Fitting a minibinder to a putative bacterial deacylase

A histidine on an accessible strand is the landmark of this site on a putative bacterial deacylase, with hydrophobic patches and a helix close by. All structures and outcomes here are computed, and none is measured.

Target sequence: MPRKPFTICGETIAPGSRATLSLPLPSQSSYTPLAMPIHVIHGRRDGPVVFISAAIHGDEINGIEIIRRVRHSKTLERLKGTLICVPIVNVYGFFNHTRYLPDGRDLNRSFPGSKNGSLASRVARIFAEEVVDRSTHGIDLHTGSNHRAN

Starting binder: GRRYRIVTEPSNFRSPNPKFRVFLVSLPAGLSPDLQFDLVLIMVLPLLAPRVARRYFRSVRRRHRRRLGSGFDLDFDFDDDGNFDFDVEFDD

Modelled complex:
């Protein structure tokens, strides 16, 4: 059977194809729209839908480069399933060089979010509906470490 | 020396899918960028490219043990259900 296309952000991605998408976010300015960048790799073969995300805290930026290297890795050239890369979840914090959203809230504590509420809650709802709810697995990268001995 | 453990634990994300599994991954700042990338990729590969996952894991262990010496240790388990646990010990 032919593999079904993958639909996300209002776009349909054919098997064996890649796409770069923009997930609209609430704007802080009427003249400067904001969007969460999303890269999708939809393989030719069936498999899980995996998201990988970084910068849910906007000042934790090392994961952005890690995701770039992952999505260009030759080891995934013939992947089974679908990879959704979200290098910058907290776009507001990223531009402001801060852990938090402009409302002072921690996006990581705002899930599953709501359509009505704080900026953090609305951003969490957008990410959850468009990325998390489509996924079977996720890997969320944080660059702060919990140091532990075995 | 220092010891690092990559923490894979339930995230704050929620999903109605009962088979949904999300790993929150804390990457210690003391790890080199190449090691950080390799650790992330060995988490992705069992899910999306299982045919290459074990070989890549062995390559990661070999490359970083050669670079970091006998104090480097990387354990990785991947069960039949697509779940995995791993720790990185780096004793320098």

That histidine is the target's His142. The binder pairs its second strand with the target's backbone from Thr136 to His142, and lays its first helix across Ile66, Val70 and Leu76. In each step, the replaced residues are the binder's and the partners they touch are the target's.

What does L24S+Q36R do, given that Leu24 rests on His142 while Gln36 only grazes Asn62 and Ile66? The pair is predicted to be beneficial and enters the working design. Ser24 hardly reaches Asp140 and His142, Arg36 lies against Asn62, and binder Leu41 gains Val70. A smaller residue may suit this polar spot, though either replacement could be responsible.

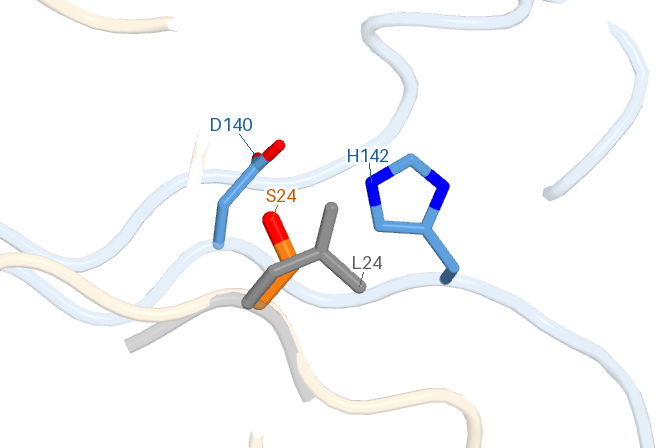
L24S beside target Asp140 and His142, with the old side chain gray, the new one orange and target residues blue. In every panel, a dashed line is a polar contact in that particular model; the description keeps to bonds found in a majority of the models.

How does F20P+V22N fare, when Phe20 covers Phe51, Val132, Ser135 and Thr136, and Val22 meets Phe51 and Gly138? This variant is predicted to bind more weakly. Asn22 keeps its partners and hydrogen-bonds to the Gly138 backbone, but Pro20 has no steady contact. Uncovering a largely hydrophobic patch is the likely cost.

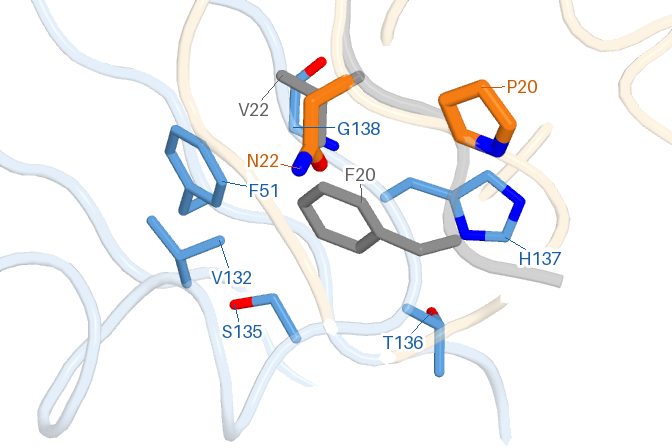
V22N and F20P with target Phe51, Val132 and Ser135 through Gly138.

What about R5E+V25T, where Arg5 brushes Asn146, and Val25 touches Leu141 while bonding to the backbone of Asp140 and His142? The result is computed to be unfavorable. Thr25 keeps the backbone bonds but loses Leu141, and Glu5 makes no lasting contact. A hydroxyl may sit poorly beside leucine, although the charge reversal could also matter.

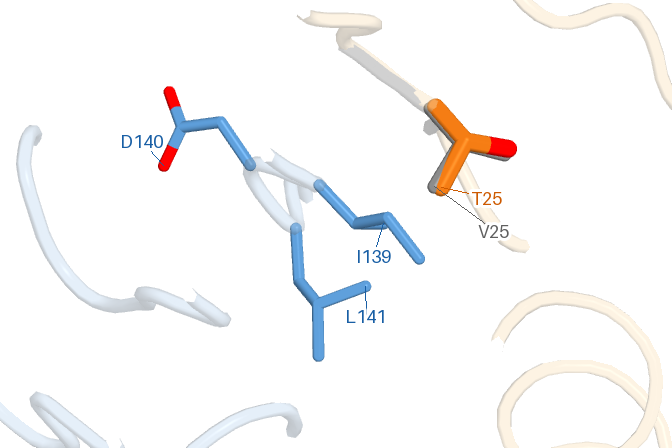
V25T near target Ile139, Asp140 and Leu141.

Arg14 leans on Pro112, Ala29 skims Asn62, Thr143 and Gly144, and Val40 contacts Ile66 and Leu141, so what follows from R14P+A29Q+V40A? It is predicted to be neutral, and the working design stands. Pro14 adds Phe111 and Ala128, Gln29 meets Thr143 and bonds backbone to backbone with Gly144, and Ala40 loosens its hold. Gains and losses may cancel.

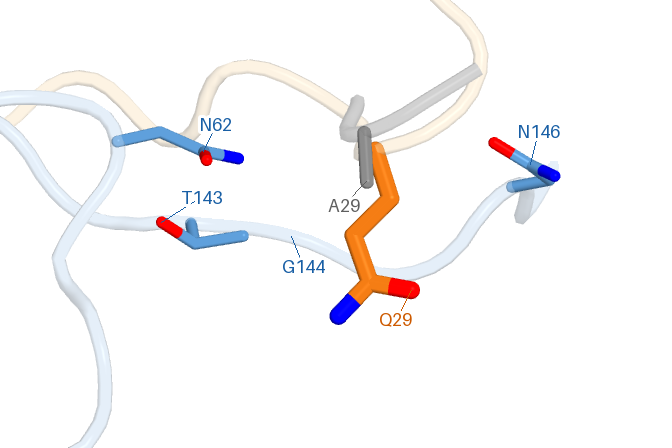
A29Q among target Asn62, Thr143, Gly144 and Asn146.

Does A49V+Y56L matter, with Ala49 just reaching Thr75 and Leu76, and Tyr56 resting on Thr75? Predicted binding stays about the same. Val49 picks up Leu79 while Leu56 leaves the target, plausibly trading one peripheral contact for another.

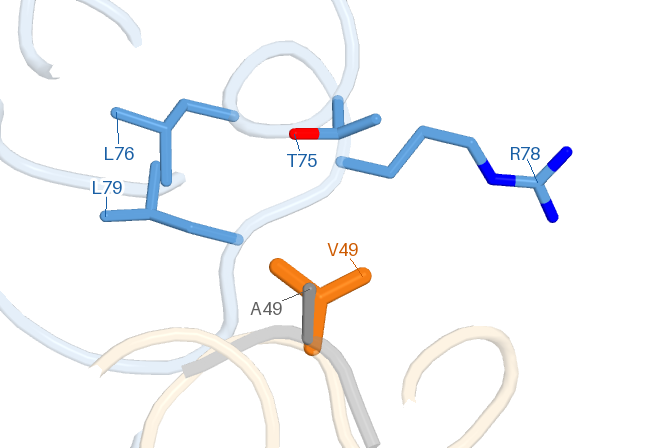
A49V beside target Thr75, Leu76, Arg78 and Leu79.

Where does P16S+S24L+R36D lead, starting from Pro16 lightly touching Asp133, Ser24 grazing Asp140 and His142, and Arg36 against Asn62? The combination is predicted to be deleterious. Ser16 changes little, Leu24 returns to His142, Asp36 loses Asn62, and binder Leu41 loses Val70. Renewed bulk at 24 or an acid at 36, near target Glu65, could be to blame.

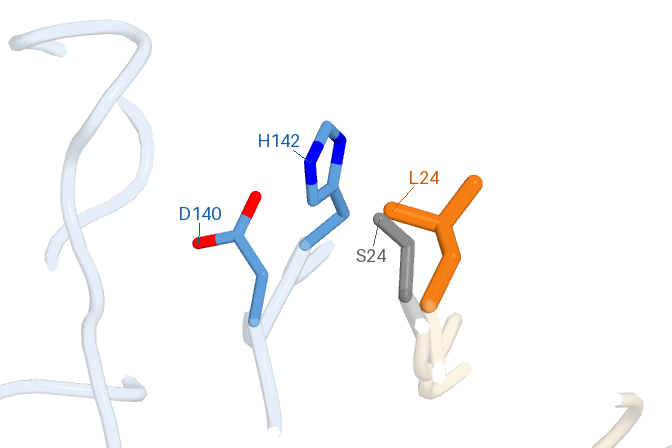
S24L next to target Asp140 and His142.

What happens with L48D+P50I, when Leu48 nestles among Val50, Gly81 and Leu83 and bonds to the Lys80 backbone, while Pro50 has no steady partner? This variant is predicted to bind far more weakly. Asp48 shifts to Leu79 and Lys80, still bonding to the latter's backbone, and Ile50 stays unengaged. A charge probably cannot fill the leucine's hydrophobic pocket, though losing the proline may also disturb the binder's shape.

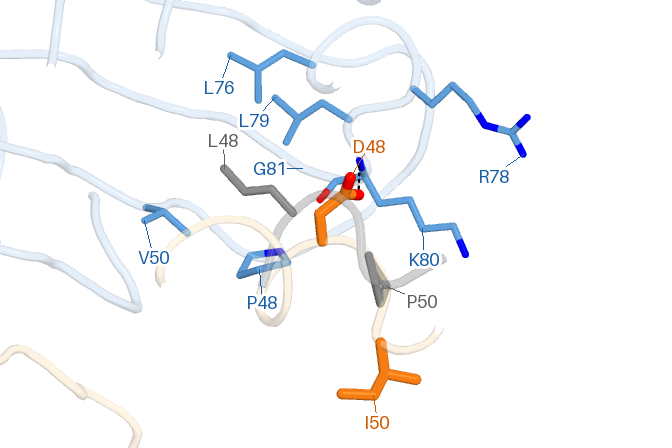
L48D and P50I with target Pro48, Val50, Leu76 and Arg78 through Gly81.

How does the strand take V22T+S26Q+L27Q, with Val22 on Phe51 and Gly138, Ser26 brushing His142 and Gly144, and Leu27 bonded to the backbone of both? The effect is computed to be neutral. Thr22 gives up Phe51 but hydrogen-bonds to Gly138, Gln26 reaches His142 and His147, and Gln27 preserves the pairing. Backbone bonds can survive a change of side chain, which may explain the tolerance.

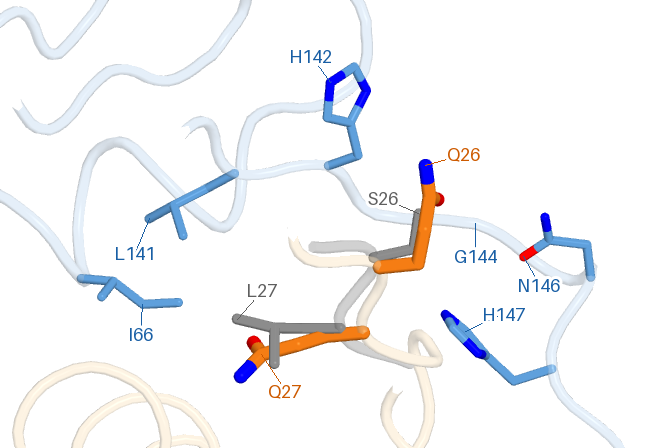
L27Q and S26Q with target Ile66, Leu141, His142, Gly144, Asn146 and His147.

And V22A+P33L+G82A, where Val22 still meets Phe51 and Gly138, Pro33 scarcely touches Arg69, and Gly82 has no stable contact? This variant is predicted to bind more tightly and becomes the working design. Leu33 spreads over Glu65, Ile66 and Arg69, Ala22 keeps only Gly138, and Ala82 remains off the interface. Better coverage of the target helix is a plausible reason, but no replacement is tested alone.

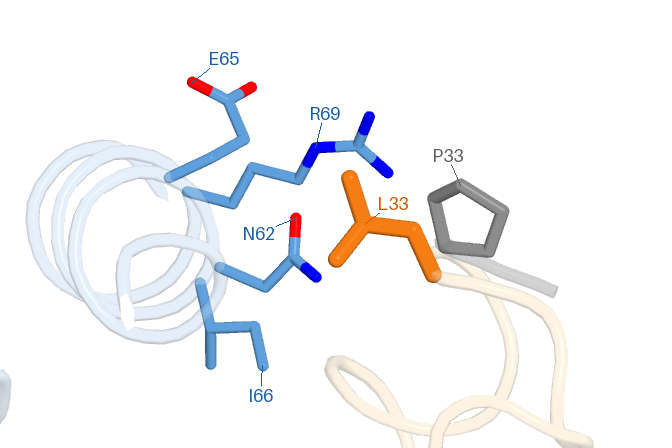
P33L facing target Asn62, Glu65, Ile66 and Arg69.

What comes of N12R+F23M+L27I, given that Asn12 hydrogen-bonds to the Asn108 backbone, Phe23 and Leu27 pair with the target strand, and Phe23 also touches Ile139? Little changes in the prediction. Arg12 lies against Asn108 and Arg109, close to a like charge, and Met23 loses Ile139. Both strand positions keep their backbone bonds, which probably count for more.

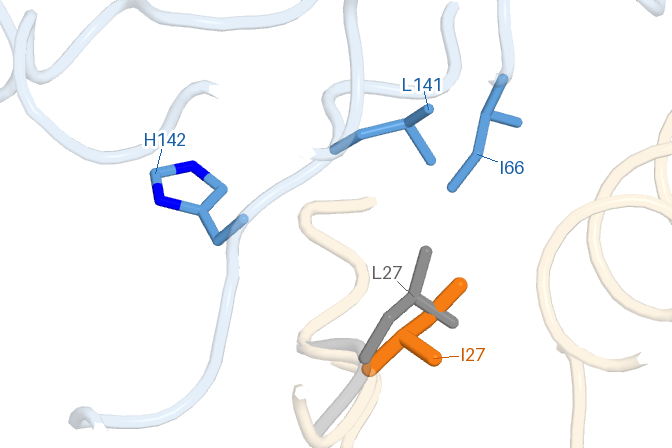
L27I near target Ile66, Leu141 and His142.

With Phe20 on its patch around Phe51 and Val132, and Ser26 barely at His142, what does F20M+S26Q bring? It is predicted to be neutral. Gln26 settles on His142, and Met20 retains most of the patch. Set beside the proline variant, this suggests that position 20 needs hydrophobic bulk but not necessarily a ring.

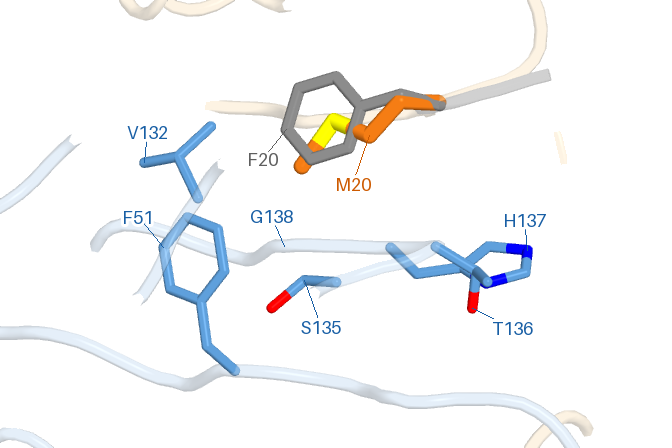
F20M with target Phe51, Val132 and Ser135 through Gly138.

What of S24A+R36Q+V40A, when Ser24 grazes Asp140 and His142, Arg36 now only skims Asn62, Ile66 and Thr143, and Val40 contacts Ile66 and Leu141? Computed binding is about level. Ala24 stays at the fringe, Ala40 keeps Leu141, and Gln36 hydrogen-bonds to Asn62 and touches Ile66. Smallness may therefore matter more than a hydroxyl at 24.

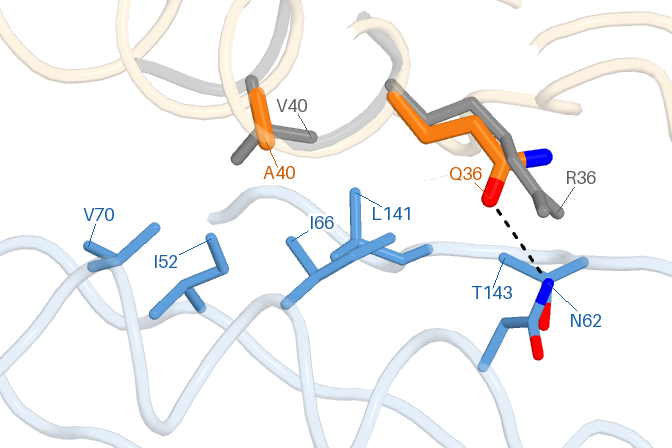
V40A and R36Q among target Ile52, Asn62, Ile66, Val70, Leu141 and Thr143.

Does K19G+R36Q+D73S shift anything, with Lys19 brushing Thr136, Arg36 loosely placed near Asn62, and Asp73 without a steady partner? The set is predicted to be neutral. Gly19 and Ser73 add no contacts, and Gln36 again bonds to Asn62. Arginine appears dispensable here, hinting that the earlier gain owed more to position 24.

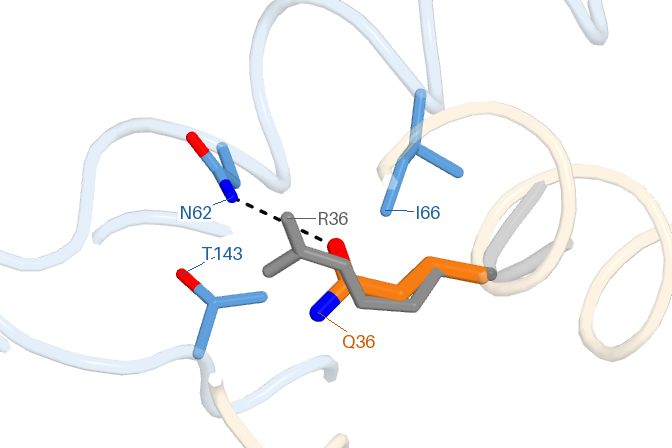
R36Q beside target Asn62, Ile66 and Thr143.

Lys19 skims Thr136, Phe23 pairs with the strand and touches Ile139, and Val40 meets Ile66 and Leu141, so how does K19R+F23V+V40A compare? It is computed to be neither favorable nor unfavorable. Arg19 remains marginal, Ala40 holds Leu141, and Val23 keeps both the pairing and Ile139. Valine suits strands and seems large enough for this spot.

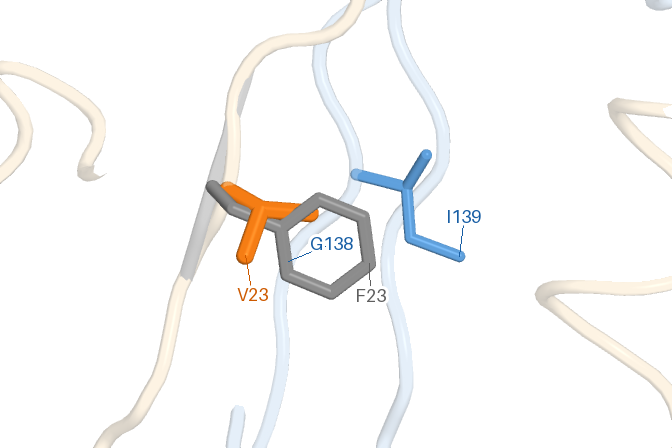
F23V alongside target Gly138 and Ile139.

What does V44M+D81S do, where Val44 hardly reaches Ile52, Leu76 and Ile139, and Asp81 makes no regular contact? The prediction is essentially unchanged. Met44 extends to Ile52, Val70 and Leu83, and Ser81 stays clear. Binder Val25 loses Leu141 and binder Leu48 swaps Gly81 for Leu76, so rearrangement may offset the added packing.

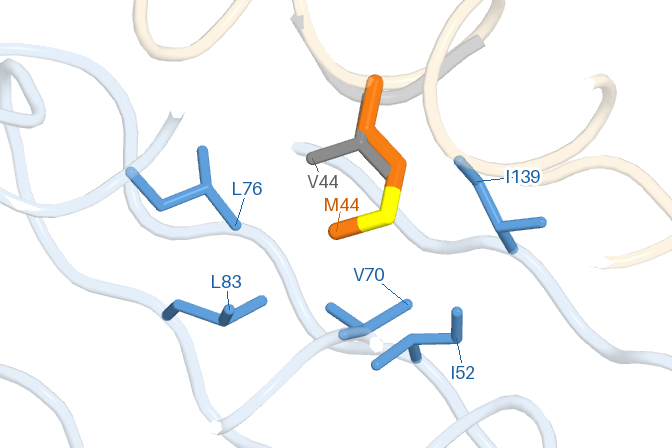
V44M among target Ile52, Val70, Leu76, Leu83 and Ile139.

How does S26N+L33Q+L47E turn out, with Ser26 grazing His142, Leu33 across Glu65, Ile66 and Arg69, and Leu47 on Val50 and His137? These replacements are predicted to be neutral together. Asn26 and Gln33 touch the target only lightly, while Glu47 loses Val50 but hydrogen-bonds to His137. That bond may compensate, or Leu33 may matter less than its contacts suggest.

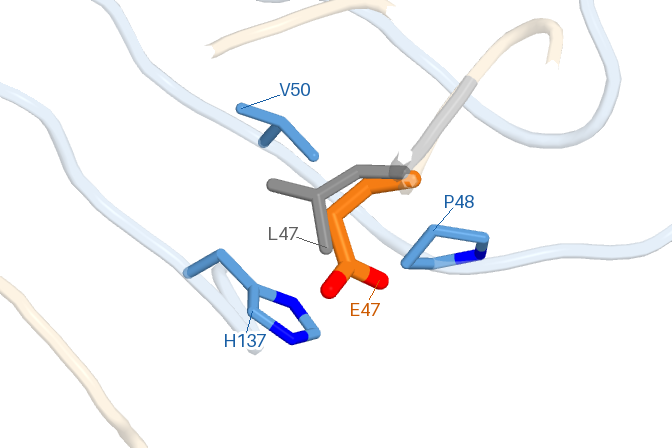
L47E near target Pro48, Val50 and His137.

The best design overall carries L24S+Q36R and V22A+P33L+G82A. It is predicted to bind more tightly than the start, and its modelled interface is confident.

Final binder: GRRYRIVTEPSNFRSPNPKFRAFSVSLPAGLSLDLRFDLVLIMVLPLLAPRVARRYFRSVRRRHRRRLGSGFDLDFDFDDDANFDFDVEFDD

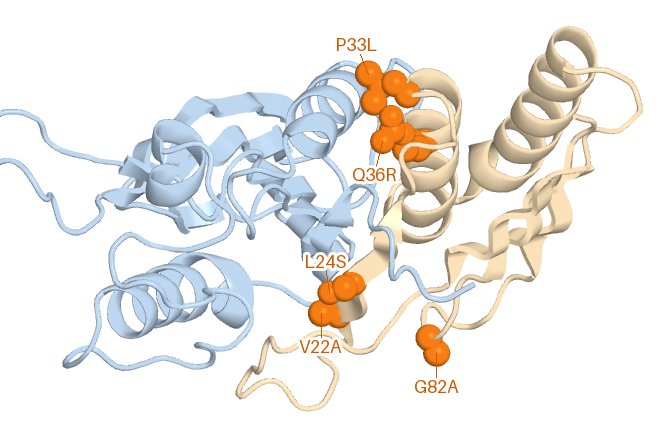
The whole final complex, with the target pale blue, the binder pale orange and side chains that differ from the start as orange spheres.

What does this target want? The predictions favor a strand whose residues 21, 23, 25 and 27 bond to the target backbone between Thr136 and Gly144, with latitude in the side chains at 23 and 27, valine at 25 and small residues at 22 and 24. They favor leucine at 48 for the pocket at target Val50 and Leu83, and phenylalanine or methionine at 20 for the patch at target Phe51 and Val132. Binder Phe13 on that patch, Phe37 on target Arg69 and Val70, and Asp34 in a salt bridge with Arg69 also carry the modelled interface, though none is varied. Leucine or glutamine serves at 33, and arginine or glutamine at 36.

The predictions argue most strongly against aspartate at 48, and also against proline at 20, threonine at 25, and leucine at 24 with aspartate at 36, though each of these warnings comes from a variant with other replacements too.